# Fitting a nanobody to the sheet of a BolA protein

A protein surface that mixes charged and greasy side chains poses a double problem: a binder must cover the hydrocarbon without stripping water from charges it cannot pair. The target here, a bacterial BolA family transcriptional regulator, presented such a surface along its beta strands. All structures and outcomes below were computed by a predictive model rather than measured, and real binding may differ.

Target sequence: MRVQLNMNSTQRIAIIKQRLQEHFSPESLEVIDDSEKHRGHPGSLTGAGHYTVLIAAECFANKSRIVVHREIYGILNDLIPQEIHALQIKVLSAIS

Starting nanobody: EVQLVESGGGLVQAGGSLRLSCVASGITFGNGSLAWYRQPPGNERDWVATIVKKKLYAADSVKGRFTVSRDNAKNTLYLQMNSLEPEDTATYYCWDSSNQIWGQGTLVTVSS

Predicted structure:
């Protein structure tokens, strides 16, 4: 897939959410732009961003965290590094 | 205009309790994830707890001590904080994932 360098953060979040939703049907999915200190500064929307993914899905129950991280990176690989400069993944387990 | 307004922060002794509130205006909280984050002084913002539909998720550091809930009639998200420790000192932020909106934050200071 060919992605334009000028994609804004809203568009990046939408693409990340869509792909992860399609592949994992997660119970919980949050995608956050952690591009530091620039929250509320629209001009930074055109640069590559730092994103944190918080995700819980039933399909992770029998997989190691290494496997889950690898699958997520594989799904998003074409966006790295031009759209996603840094990606942090937190796999969540439900309370009780 | 759309905004999230946190309240309930303050100074509390270690071992004490606080309940934080986050009231939405301009929108109604929907079915997406609602969360609390916190930023300790001089540190990065860190995830605390999430409610989505009826499922609850929490960071290991707060499990068993913090509980997230919501009241749809009041359009309000809550964080009940028990057994507070000095390391819980932070500005606490409300987050609406569906609308990608942060609140202004409310300061919690836990003294020894």

Residues are numbered sequentially along each chain, not by an antibody scheme, and belong to the binder unless marked as the target's.

In the starting model, Y57 in the CDR2 loop lay against target S28, A56, L92, S93 and A94 and hydrogen-bonded to target E27, which also formed a salt bridge with K55. Y37 and T50 hydrogen-bonded to target E30. W47 covered target L54 and L92, while Y37, W95 and W102 gathered around target I32.

## 1. S33D+Y57W+A58S

If S33D+Y57W+A58S was made, the prediction ran, the nanobody would bind far worse than the starting design. S33 in CDR1 had touched target E30, and A58 in CDR2 had touched target I95. The mutant could not be placed reliably. Aspartate may have repelled the glutamate, or tryptophan may have overfilled the space held by Y57.

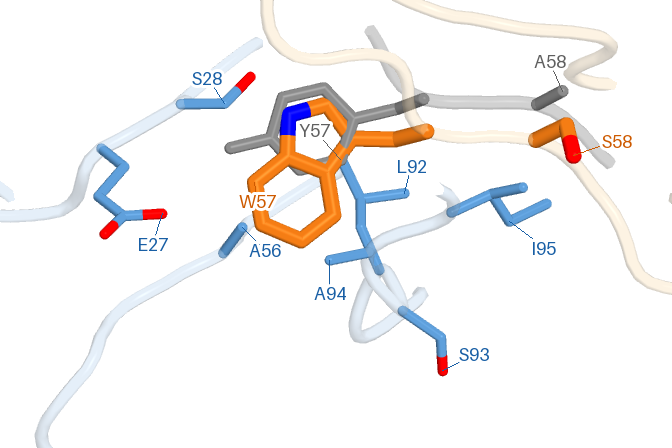
Y57W and A58S near target E27, L92 and I95, with old side chains gray, new ones orange and target residues blue. The close-ups each come from a single predicted structure, whose polar contacts are dashed; only those that persist from model to model count as bonds in the text.

## 2. L56K+Y57H+Q100R

For L56K+Y57H+Q100R against the starting design, the computed verdict was far worse binding. The backbone of L56 in CDR2 had hydrogen-bonded to that of target I95, and Q100 in CDR3 had rested on target I13. No dependable pose emerged. Histidine probably covered less surface than Y57, although the added positive charges could also have contributed.

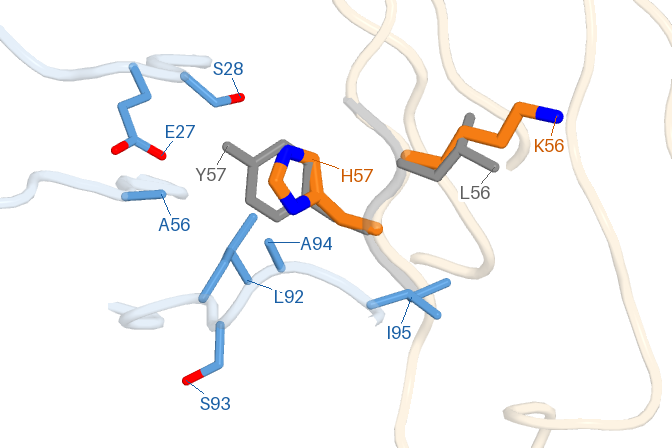
Y57H and L56K laid onto the earlier pose, beside target E27, L92 and I95.

## 3. T50N+A58W

The model suggested that T50N+A58W might render the nanobody a far weaker binder than the starting design. In CDR2, T50 had offered a hydrogen bond to target E30, and A58 had met target I95 with only a small side chain. The new arrangement was uncertain, but asparagine has a different bonding geometry, and tryptophan needs much more room than alanine.

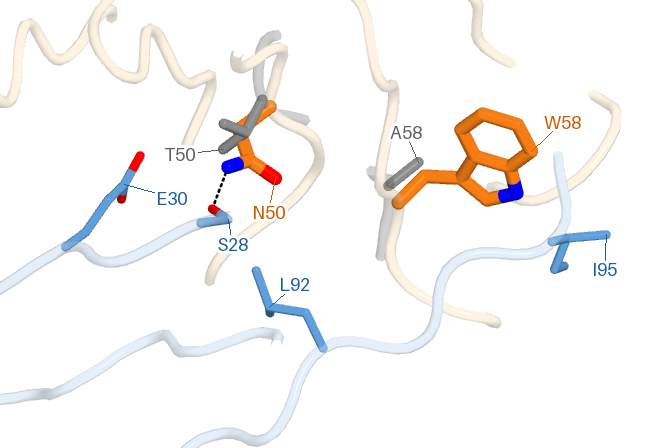
T50N and A58W with target S28, E30, L92 and I95.

## 4. S33K+V52Q+Y57H

Predicted affinity following S33K+V52Q+Y57H fell steeply from that of the starting design. Lysine beside target E30 looked reasonable on charge alone, yet no trustworthy complex resulted. V52 in CDR2 and Y57 had both leaned on target S28, so making both more polar may have loosened that patch.

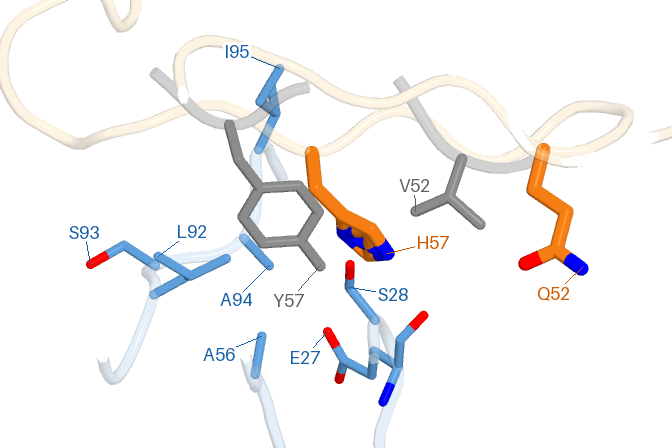
Y57H and V52Q near target E27, S28, A56 and L92.

## 5. S33G+K55R

It seemed that S33G+K55R left predicted affinity far below the starting level. Glycine removed the side chain that had met target E30 and may have made CDR1 floppier. Arginine kept the charge with which K55, in CDR2, had paired with target E27, but changed its shape and reach. Without a credible pose, neither explanation could be checked.

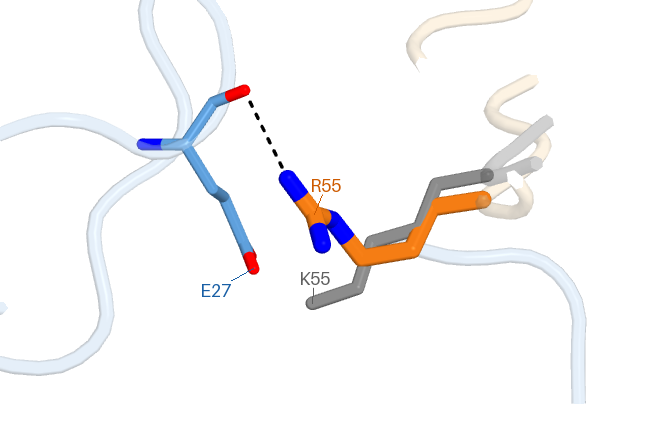
K55R beside target E27.

## 6. S33Y+L56K

With S33Y+L56K made, the nanobody was expected to bind worse than the starting design. A large ring replaced the small serine against target E30, which may have caused crowding. Lysine could in principle have kept the backbone bond from position 56 to target I95, but the mutant's placement was too doubtful to tell.

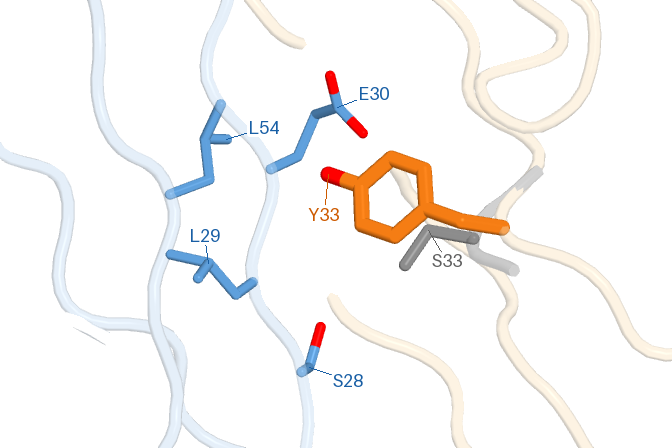
S33Y with target S28, L29, E30 and L54.

## 7. L56P+Y57F

Set against the starting design, L56P+Y57F came out worse in predicted binding. Phenylalanine kept the ring of Y57 but lacked the hydroxyl suited to bonding with target E27, a plausible cost. Proline also constrained the backbone next to target I95. The model settled on no clear pose, and this mutant did not separate the two effects.

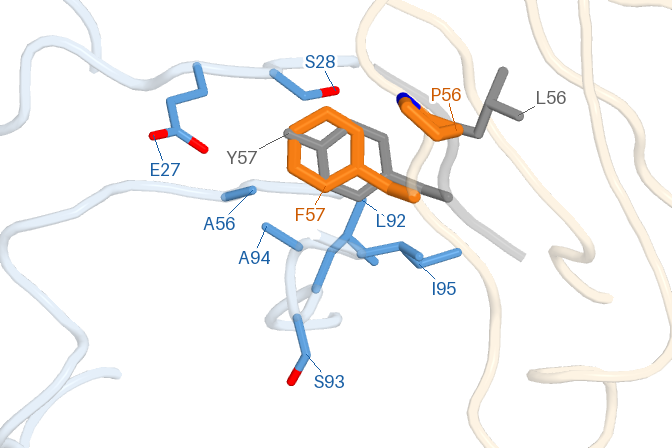
Y57F and L56P near target E27, S28, L92 and I95.

## 8. L56F+A58K

L56F+A58K appeared, in the prediction, to render the nanobody far less potent at binding than the starting design. Both original residues had met target I95, L56 through its backbone and A58 by direct packing. New contacts could not be assigned, but a rigid ring and a long charged chain may have been hard to accommodate around that isoleucine.

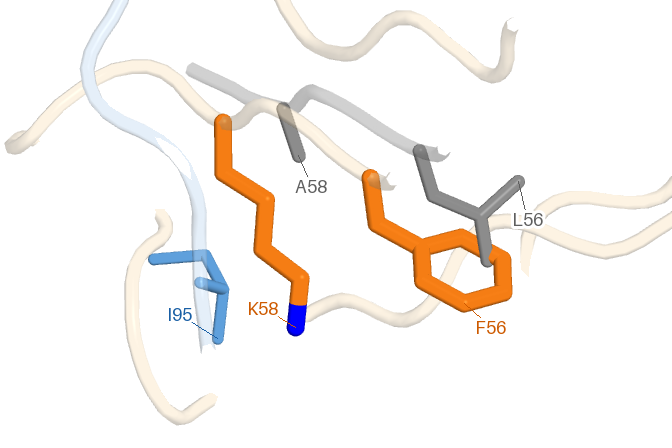
L56F and A58K around target I95.

## 9. V52F+L56P+S97N

Computed affinity following V52F+L56P+S97N was roughly maintained, and the starting design remained the best design so far. F52 kept the contact with target S28 and reached target E27. P56 preserved the backbone bond to target I95 and also rested against it, which pointed toward Y57F as the trouble in mutant 7.

In CDR3, N97 retained the backbone bond to target K17, added hydrogen bonds to the backbone of target L29 and V31, and touched target E30, against which T50 now also packed. A longer set of contacts thus did not amount to a better design.

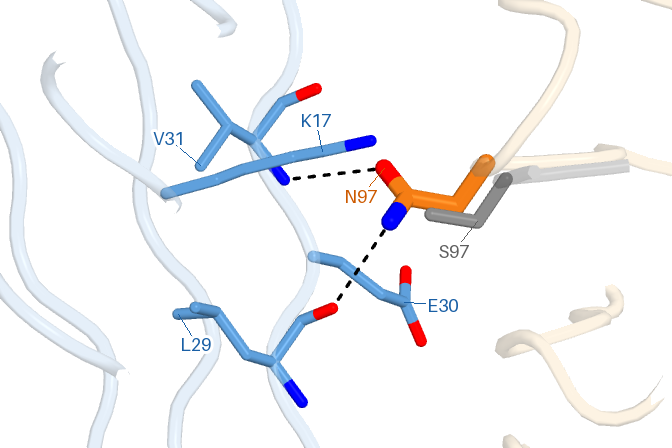
S97N with target K17, L29, E30 and V31.

## 10. V52R+K55Y

V52R+K55Y seemed to leave modelled affinity far lower than that of the starting design. Tyrosine could not replace the salt bridge from K55 to target E27, and arginine put a long charged chain where compact V52 had met target S28. No reliable pose was found, so moving the positive charge along the loop apparently did not compensate.

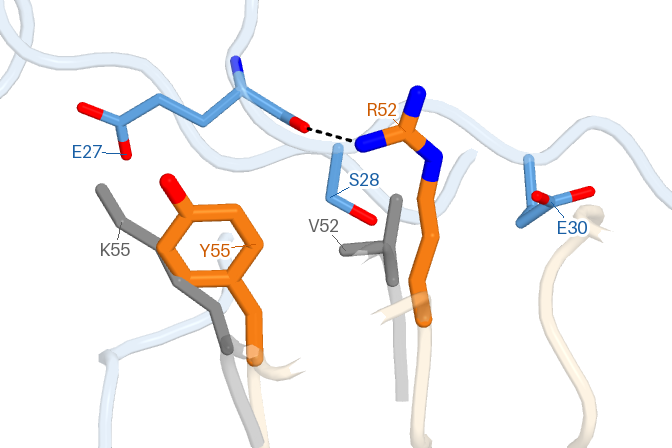
V52R and K55Y near target E27, S28 and E30.

## 11. S33H+T50R+W95F

If S33H+T50R+W95F was made, the nanobody was predicted to bind about as well as the starting design, which was kept. H33 lost steady contact with target E30, while R50 turned a hydrogen bond to that glutamate into a salt bridge. In CDR3, F95 still covered target I32 and also reached target E30.

Elsewhere, D46 paired with target K90, and L56 and K63 settled against target I95. Packing was lost between V52 and target S28, K55 and target E27, and A58 and target I95. Gains and losses may have cancelled.

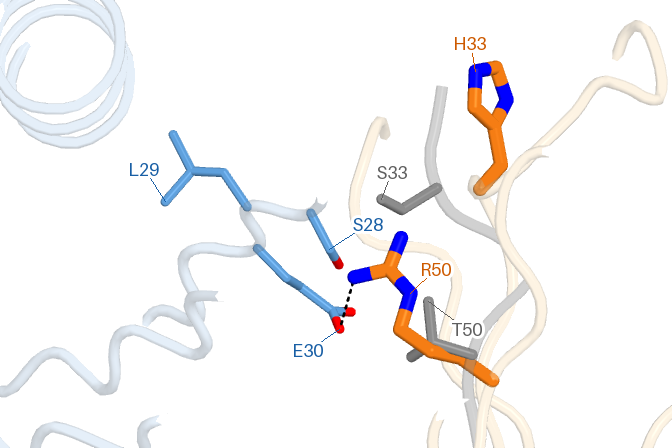
T50R and S33H beside target S28, L29 and E30.

## 12. L56G+S97N+Q100R

The comparison of L56G+S97N+Q100R with the starting design returned weaker predicted binding. The original residues had met target I95, K17 and I13, respectively, and the mutant's contacts were unresolved. Since S97N had been tolerated in mutant 9, likelier causes were a floppy glycine at the backbone pairing or an arginine beside the nonpolar target I13.

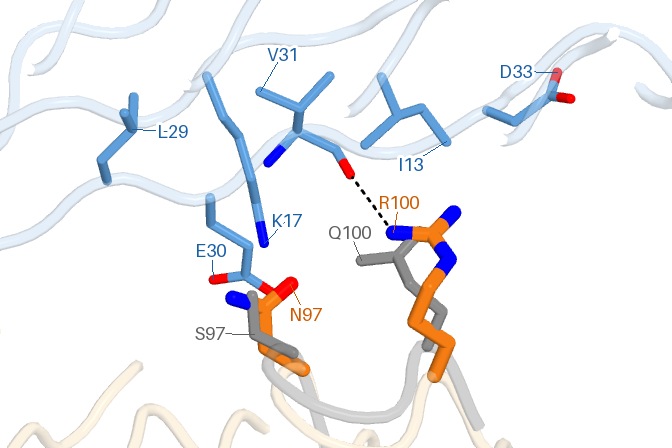
S97N and Q100R near target I13, K17, E30 and D33.

## 13. L34V+V52I

The model indicated that L34V+V52I might render the nanobody a far stronger binder than the starting design, and this became the best design so far. I52, one carbon larger than valine, kept target S28 and reached target E30. Position 34 in CDR1 had no steady target contact before or after, so any effect there was presumably indirect.

The pose shifted. S33 gained a hydrogen bond to target E30 as Y37 and T50 lost theirs, and K55 stopped packing against target E27. Target K90 gained a salt bridge from D46 and contact from W47. This reseating may explain the gain, but neither mutation could be credited alone.

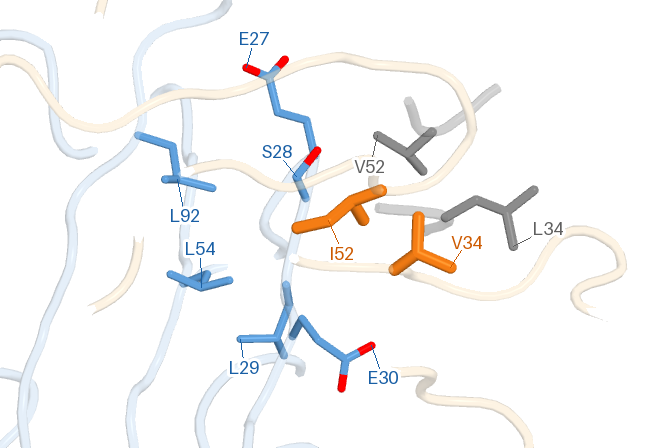
V52I and L34V with target S28, E30, L54 and L92.

## 14. I52T+L56I+Y57A

Expected affinity following I52T+L56I+Y57A dropped sharply, with mutant 13 as reference. There, Y57 had hydrogen-bonded to target S28 while still covering its broad patch, and L56 had both bonded to and rested on target I95. The mutant lacked a convincing pose. Losing the ring was a likely cause, though polar T52 and beta-branched I56 may have added to it.

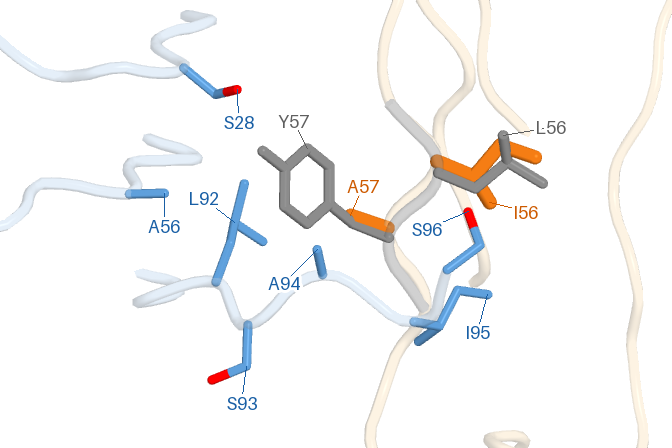
Y57A and L56I laid onto the earlier pose, near target S28, A56, L92 and I95.

## 15. S33P+L56M+A58V

It appeared that S33P+L56M+A58V left computed affinity far below that of mutant 13. Proline removed the hydroxyl from S33, which had been hydrogen-bonding to target E30, while the other mutations reshaped the side chains against target I95. Either disturbance could have mattered, and the complex was too uncertain to distinguish them.

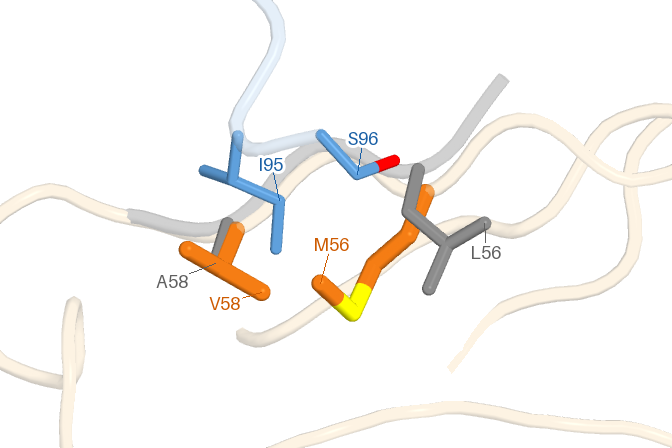
L56M and A58V laid onto the earlier pose, beside target I95 and S96.

## 16. N31D+K53N+L56R

Once N31D+K53N+L56R was made, the nanobody was predicted to bind better than mutant 13, and the mutations were kept. Neither position 31 in CDR1 nor position 53 in CDR2 touched the target steadily, before or after. R56 only grazed target A94 and I95, giving up leucine's backbone bond and packing. The contacts did not explain the improvement.

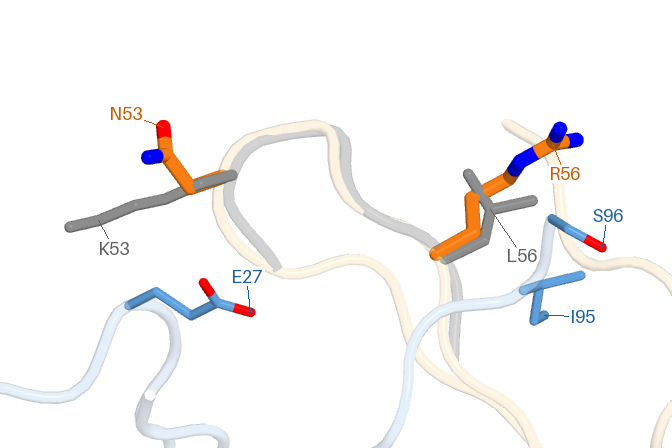
L56R and K53N with target E27, I95 and S96.

## What this target wants from a binder

Mutant 16 was the best design overall. It carried N31D+L34V+V52I+K53N+L56R, had a confidently modelled interface, and was predicted to bind far better than the start.

Final nanobody: EVQLVESGGGLVQAGGSLRLSCVASGITFGDGSVAWYRQPPGNERDWVATIINKKRYAADSVKGRFTVSRDNAKNTLYLQMNSLEPEDTATYYCWDSSNQIWGQGTLVTVSS

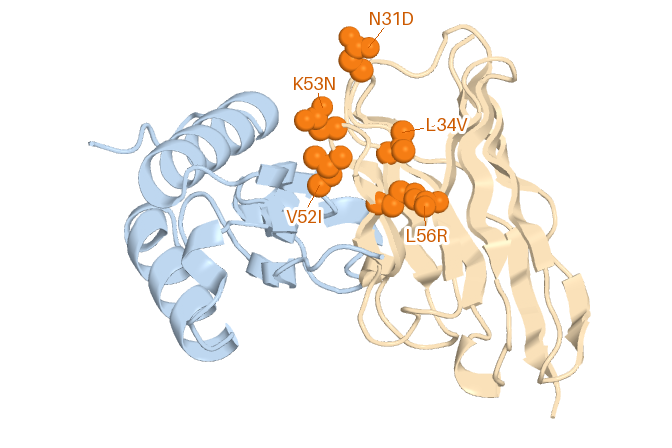
The whole final complex, with the target pale blue, the binder pale orange and side chains that differ from the start as orange spheres.

The predictions favored aromatic cover over the target's nonpolar side chains, much of it supplied by the framework. W47 lay on target L54, K90 and L92, with T50 also against target L54. Y37, W95 and W102 surrounded target I32, although phenylalanine at 95 was tolerated in one combination. In CDR2, the preferred design had tyrosine at 57, spanning target S28, A56 and L92 through A94, and a hydrophobic isoleucine at 52 against target S28 and E30.

Around this core, the predictions favored matched polar partners. K55, D46 and D60 formed salt bridges with target E27, K90 and R65, respectively. Hydrogen bonds ran from S33 to target E30, Y37 to target D34 and T52, Y57 to target S28, and K63 to target S93. Position 56 was more negotiable, since the final design did without its backbone bond.

The changes to avoid, by these predictions, were replacing Y57 or K55, enlarging A58, and putting a polar or charged residue at 52. Every mutant that did so fared worse, as did most that replaced S33. Because the mutations always came in groups, these cautions are inferences from recurring patterns.